Nanobody replacements against a Methylobacterium HARE-type HTH protein

The surface this nanobody covered lies on an HTH HARE-type domain-containing protein from Methylobacterium. It takes in an exposed helix near the N-terminus, neighbouring hydrophobic patches and a stretch near the C-terminus. All structures and outcomes here were predicted by a model, and none was measured in an experiment.

Target sequence: MPEDKPFVVEGYEVPTRIVDAAMQEIGSRSGFRAGEIQAFLVESGVPTAAVDPKYGPWGPANRIADRLLQRARRAGLIEYRKGLWHRRPSAGARTAAGT

Starting nanobody, numbered sequentially rather than by an antibody scheme: QVQLVESGGGLVQPGGSLRLSCAASGFTISRANMGWYRQAPGKQRELVARFGTLGIPHYADSVKGRFTISGDNAKNTVYLQMNSLKPEDTAVYYCNAVIVYRDSGISVDEYWGQGTQVTVSS

The two are predicted to dock like this:
Amino acid sequence: MPEDKPFVVEGYEVPTRIVDAAMQEIGSRSGFRAGEIQAFLVESGVPTAAVDPKYGPWGPANRIADRLLQRARRAGLIEYRKGLWHRRPSAGARTAAGT
Amino acid sequence: QVQLVESGGGLVQPGGSLRLSCAASGFTISRANMGWYRQAPGKQRELVARFGTLGIPHYADSVKGRFTISGDNAKNTVYLQMNSLKPEDTAVYYCNAVIVYRDSGISVDEYWGQGTQVTVSS
């Protein structure tokens, strides 16, 4: 059995491949809004209709994006400044060397 | 050691086509967010096209319908097919790769190629 807990948001179990891909987007974008990650999640297959109607009429992409962004922030990857998310300067970015 | 090597640039007439290639080594493109950026003289580098590990492409508005990004995992190569080229597409085109690792925290590797010149002129 997997040792990790499933990532469930508003009744929707987010597939691991979508979580991984969303984190790749968060780490590869520069100066972005949470709405861009929400749109990516919907494009990736996150439902736009409520999975559990007690959370309202909309699907869970807003809450998924928020949780992933906070996870990335707590890990030191990104910071929020002036209404945008930015990769922190101390993140482990590298430039490919030409020979 | 990671390398990204672009090729396929050149001089082409307006309305023409070019196919850029970015051969990657030192990592598998299927684990990366791969993209093409361009920079014209005196301008900031801008995104042209990219896709992540799910293969969903994103394009700058100025190239939608004319450019197509794709990958070939067997050749570990990313392509940019550029059709209906215009003089304003003239720029150096750079391949970009971003890999996010989540094993014991979150870290990022980001790589750039050396660039390939595309010139669209009569």

At the start, binder N33 in CDR1 and R50 in CDR2 made polar contacts with target E25. CDR3 lay across target M23, Q24 and L77, and formed salt bridges to target D20, R87 and R94. Each mutant was built from and compared with the parent, meaning the best design so far. All replacements were in the binder, and target residues are labelled as such.

The first mutant, R to Y at position 31 and I to R at position 56, left predicted affinity about the same. Y31 gained a backbone hydrogen bond to target Q24, while R56 only grazed target E43, where I56 had packed, and formed no salt bridge. Gains and losses may have cancelled, and the starting design remained the parent.

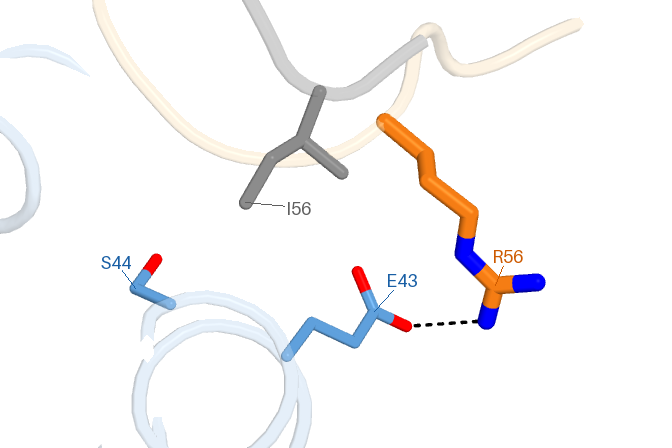
I to R at position 56 near target E43 and S44, with the old side chain gray, the new one orange and target residues blue. These views use one predicted model apiece and draw its polar contacts as dashes; the discussion ignores those that don't recur across predictions.

With R to K at position 31, G to Q at position 52 and Y to L at position 111, computed binding went down sharply. The mutant could not be placed reliably on the target, so there were no new contacts to read. G52 had sat at the edge of target E25, where glutamine may not fit, and Y111 had rested on target A96.

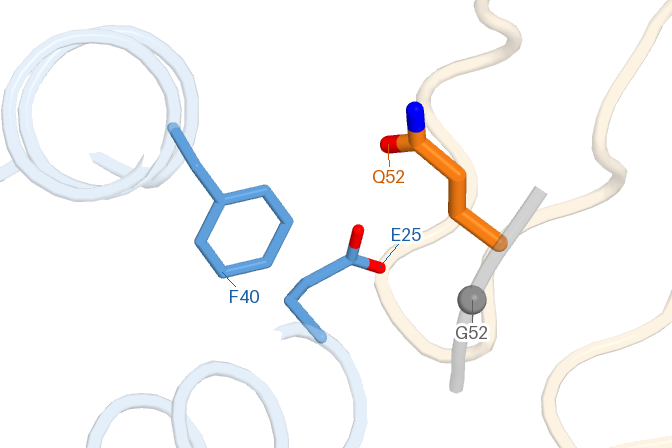
G to Q at position 52, overlaid on the parent's pose, with target E25 and F40.

Combining G to L at position 52, V to S at position 98 and Y to Q at position 111 was predicted to weaken binding greatly. No dependable complex emerged. Polar side chains replaced two that had packed against target S28 and A96. Position 52 had also grown again, which hints at limited room, although it was never changed alone.

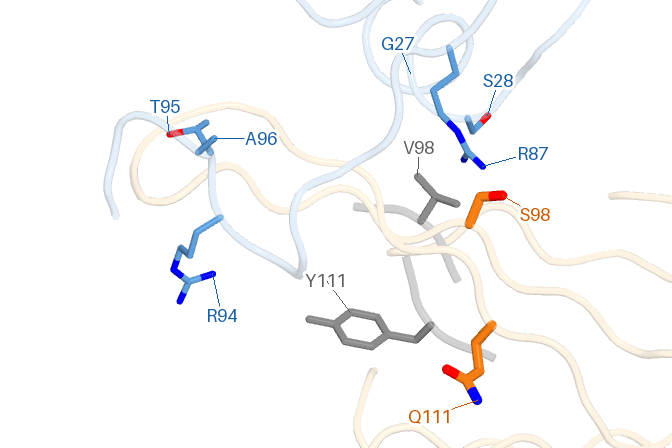
V to S at position 98 and Y to Q at position 111, with target S28, R87 and A96.

After V to Q at position 108 and E to D at position 110, predicted affinity decreased steeply, leaving the binding mode uncertain. V108 had touched target L77, E110 had paired with target R87, and their backbones had hydrogen-bonded to target A93 and R94. Losing a hydrophobic contact or shortening the acid could have loosened this end of CDR3.

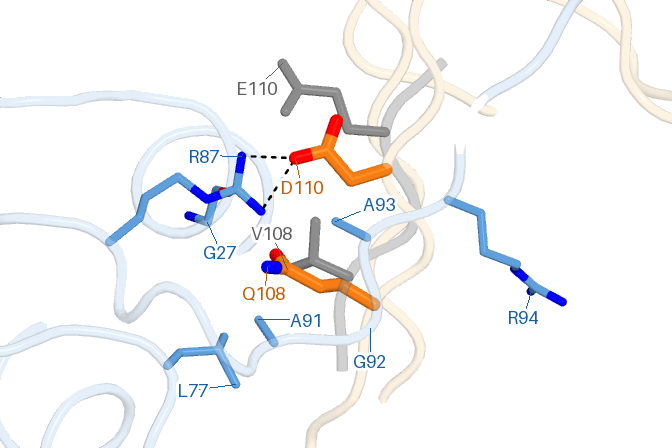
V to Q at position 108 and E to D at position 110, with target L77, R87, A93 and R94.

A mutant with R to K at position 31, A to R at position 32 and R to K at position 50 was predicted to bind much worse. It had no convincing placement. Lysine may not have reproduced the R50 salt bridge to target E25, or arginine may have crowded the spot where A32 brushed target Q24.

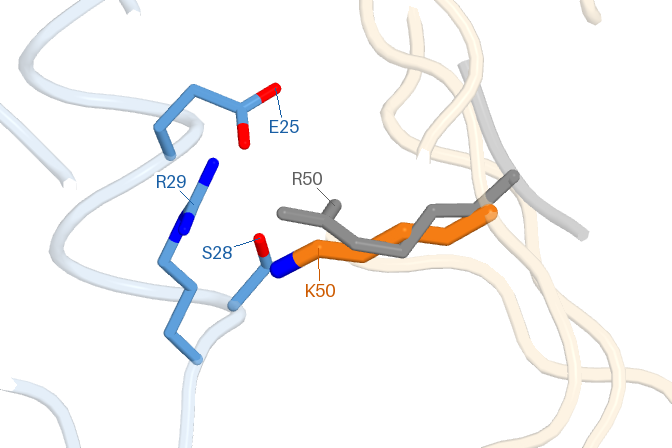
R to K at position 50, with target E25, S28 and R29.

Changing T to S at position 53 and L to Y at position 54 was predicted to weaken binding. These CDR2 residues had rested on target Q24 and A21 respectively, and their new contacts could not be assigned. Serine lacks a methyl group and tyrosine adds a broad ring, so either might have spoiled the fit against the helix.

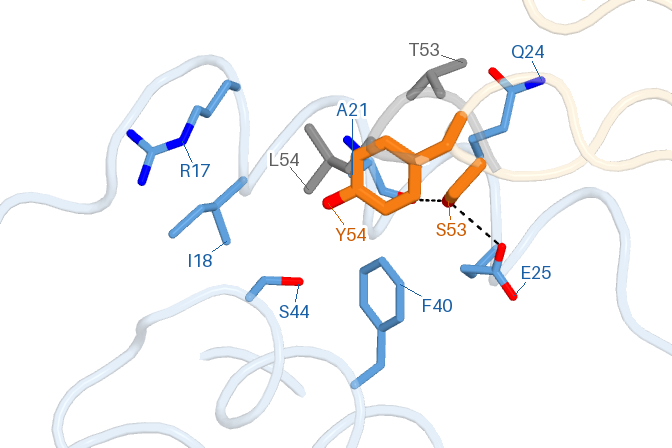
T to S at position 53 and L to Y at position 54, with target I18, A21 and Q24.

With P to K at position 57, V to F at position 98 and V to R at position 108, computed binding went up, and this mutant became the parent. K57, like the proline, made no lasting contact. F98 kept the contact with target S28 and also reached target R87. R108 still lay against target L77, but now hydrogen-bonded to the backbone of target G27, L77 and R88.

Arginine plausibly suits this site because its long stem can pack while its tip donates hydrogen bonds to carbonyls. Still, no replacement was isolated, and the gain came despite E110 losing its salt bridge to target R87.

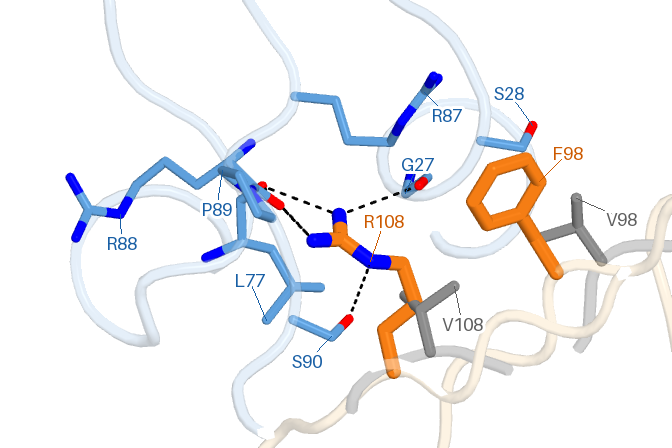
V to R at position 108 and V to F at position 98, with target G27, S28, L77, R87 and R88.

For N to L at position 33 with I to N at position 99, predicted affinity decreased greatly, and no reliable complex was found. N33 had hydrogen-bonded to target E25 and S28, which a leucine side chain cannot do. That seems the likelier cause, since I99 had only skimmed target Q24, though it may have supported the loop.

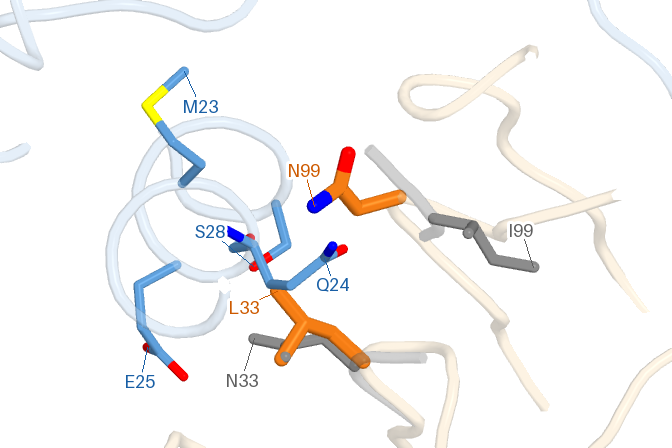
N to L at position 33 and I to N at position 99, overlaid on the parent's pose, with target Q24, E25 and S28.

The mutant carrying T to M at position 53 and I to K at position 106 was predicted to bind worse. M53 extended its contacts from target Q24 to target D20 and A21. However, I106 had nestled among target M23, R71, A75 and L77, whereas K106 scarcely reached target A75. A mostly hydrophobic patch bordered by an arginine is probably a poor home for lysine.

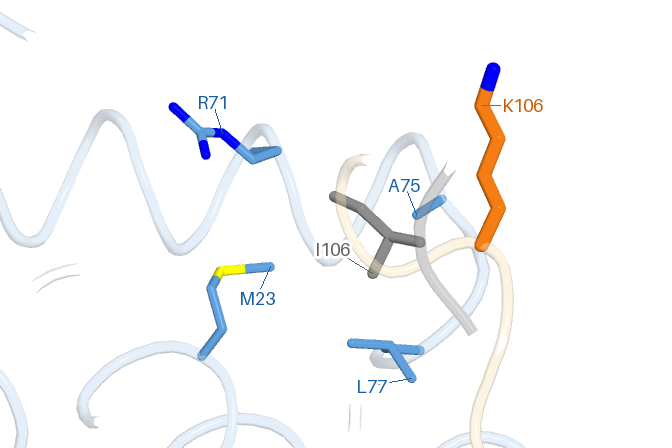
I to K at position 106, with target M23, R71, A75 and L77.

Pairing R to I at position 50 with E to D at position 110 sent computed binding far down, with no trustworthy placement. Isoleucine could not have kept the R50 salt bridge to target E25. In this parent E110 only brushed target S90 and R94, so its contacts do not explain any cost of shortening it.

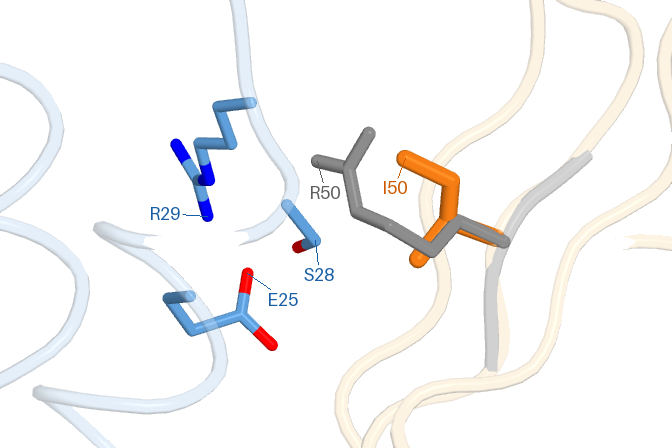
R to I at position 50, overlaid on the parent's pose, with target E25, S28 and R29.

Changing H to N at position 58 and V to L at position 100 was predicted to strengthen binding, and both replacements were carried forward. N58 kept the hydrogen bond to target R29. L100, like valine, lay against target M23, Q24 and L77 and held a backbone hydrogen bond to target Q24. These unchanged contacts do not explain the gain, though leucine may have filled the space better. Elsewhere, binder L54 and I56 picked up target I18 and S44, while a few other contacts lapsed.

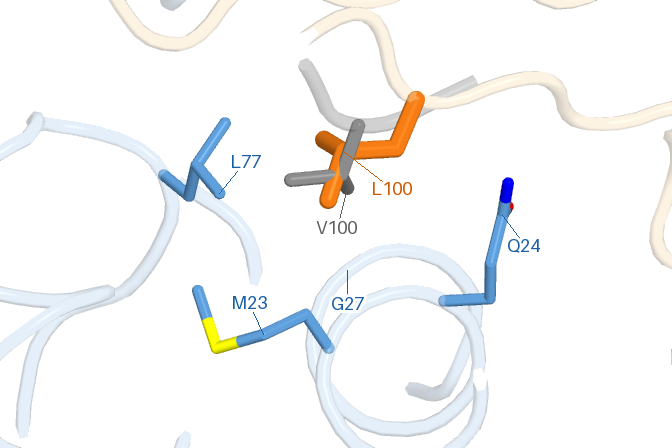
V to L at position 100, with target M23, Q24, G27 and L77.

After Y to R at position 101 and S to R at position 104, predicted affinity increased, giving a new parent. Neither CDR3 position contacted the target consistently before or after, so the effect was presumably indirect, perhaps through loop shape. F98 gained a backbone hydrogen bond to target Q24 and R108 regained its bond to the backbone of target G27, while R50 lost its salt bridge to target E25.

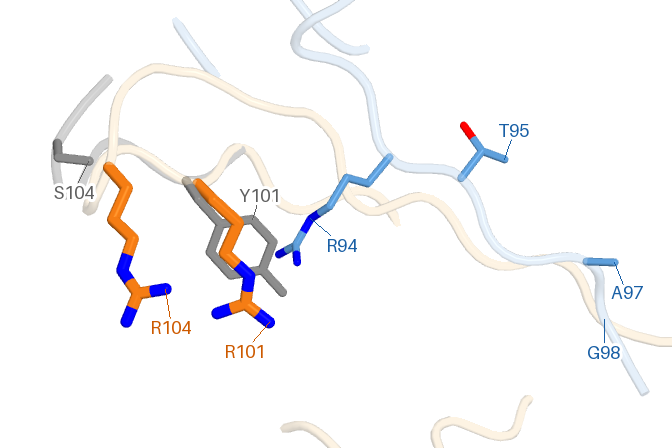
Y to R at position 101 and S to R at position 104, with target R94, T95, A97 and G98.

With S to E at position 107 and D to E at position 109, computed binding hardly moved, and the parent was retained. E107 lay against target G92 as serine had. E109 lost the salt bridge that D109 made to target R94, suggesting that this pair contributed little or that its loss was offset.

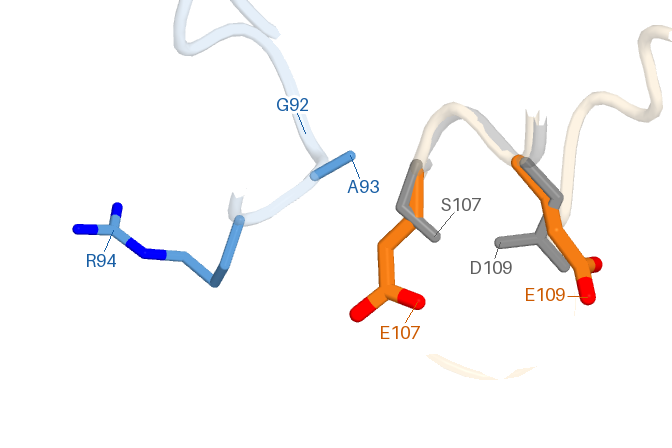
S to E at position 107 and D to E at position 109, with target G92, A93 and R94.

A mutant with L to V at position 100 and E to D at position 110 was predicted to bind far worse, and its position on the target was unresolved. L100 had touched target M23 and L77, while E110 had a salt bridge to target R87 and backbone hydrogen bonds to target R94 and A96. Because valine had served at position 100 in earlier parents, suspicion falls mainly on the aspartate.

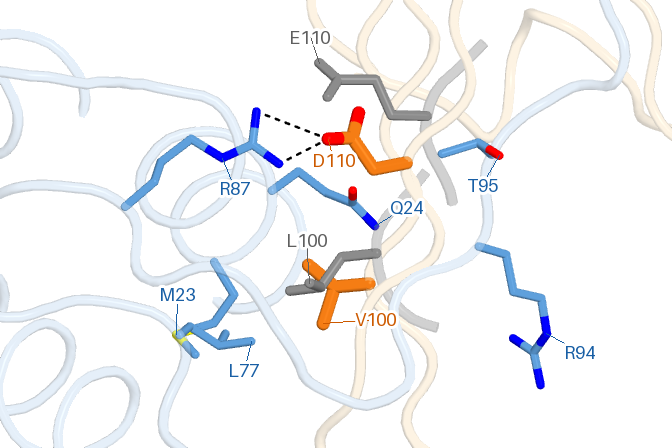
E to D at position 110 and L to V at position 100, with target M23, L77, R87 and R94.

For R to S at position 31 with R to S at position 102, predicted affinity decreased. Position 31 stayed at the fringe of target Q24, but S102 lost both the packing and the salt bridge that R102 had with target D20. Serine is short and neutral, making this the more probable cause. Binder R108 also lost contacts with target A93 and R94.

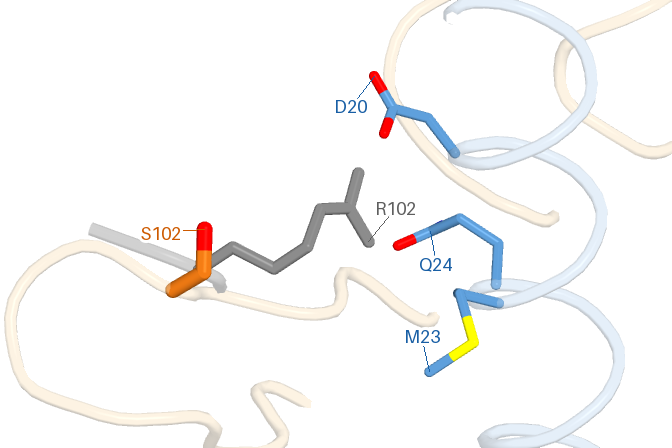
R to S at position 102, with target D20, M23 and Q24.

Combining D to G at position 103 and S to E at position 107 left predicted binding roughly level, so neither was kept. Position 103 had no stable target contact either way, and E107 touched target G92 more lightly than serine had. The R102 salt bridge to target D20 disappeared too, so that arginine's value may extend beyond charge pairing.

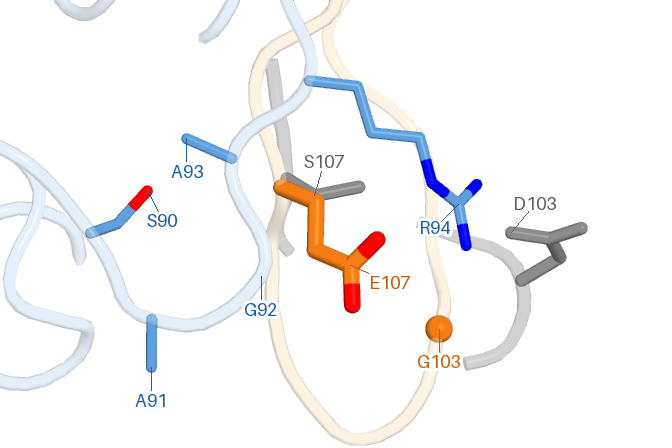
S to E at position 107 and D to G at position 103, with target S90 through R94.

Changing F to Y at position 98 and E to F at position 110 was predicted to weaken binding severely, and no credible complex remained. F98 had fitted against target Q24, G27 and S28, where an added hydroxyl might clash. Phenylalanine at position 110 also removed the charge that had paired with target R87.

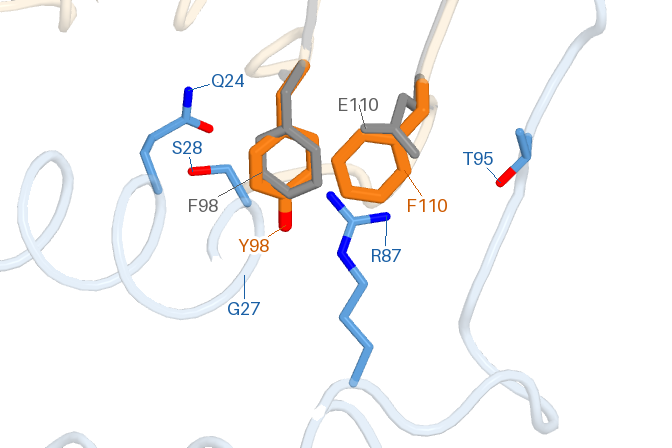
F to Y at position 98 and E to F at position 110, overlaid on the parent's pose, with target Q24, S28 and R87.

With L to I at position 54, I to S at position 106 and Y to V at position 111, computed binding went down heavily, and the new contacts could not be determined. L54 had covered target R17, I18 and A21, I106 had met target A75 and L77, and Y111 had leaned on target A96. Reshaping one side chain and shrinking the other two probably cost too much packing.

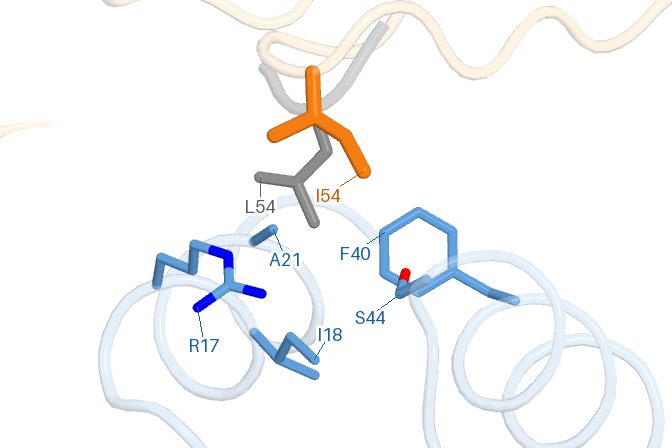
L to I at position 54, overlaid on the parent's pose, with target R17, I18 and A21.

The best design overall carried K57, N58, F98, L100, R101, R104 and R108. It was predicted to bind far better than the starting nanobody, with a confidently modelled interface.

Final sequence: QVQLVESGGGLVQPGGSLRLSCAASGFTISRANMGWYRQAPGKQRELVARFGTLGIKNYADSVKGRFTISGDNAKNTVYLQMNSLKPEDTAVYYCNAFILRRDRGISRDEYWGQGTQVTVSS

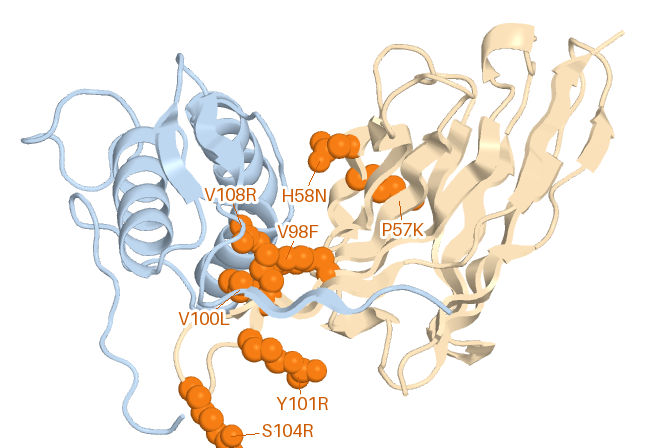
The whole final complex, with the target pale blue, the binder pale orange and side chains that differ from the start as orange spheres.

Against this target, the predictions favored a CDR3 with hydrophobic side chains at positions 98, 100 and 106, covering the helix from target M23 to S28 and the patch at target A75 and L77. They also favored arginine at 108 reaching the target backbone, arginine at 102 beside target D20, and glutamate at 110 near the target's C-terminal stretch. In the other loops, N33 and N58 supplied hydrogen bonds, while L54 and I56 added aliphatic packing. Arginines at 101 and 104 were favored as a pair without holding the target directly.

Since replacements always came in groups, these individual preferences are inferences. The predictions argued against bulk at position 52, polar residues at 106, and giving up N33, R50 or R102. Every mutant that altered E110 or Y111 had much lower predicted affinity, even when the glutamate merely became aspartate, so keeping the charge should not be assumed to make a replacement safe.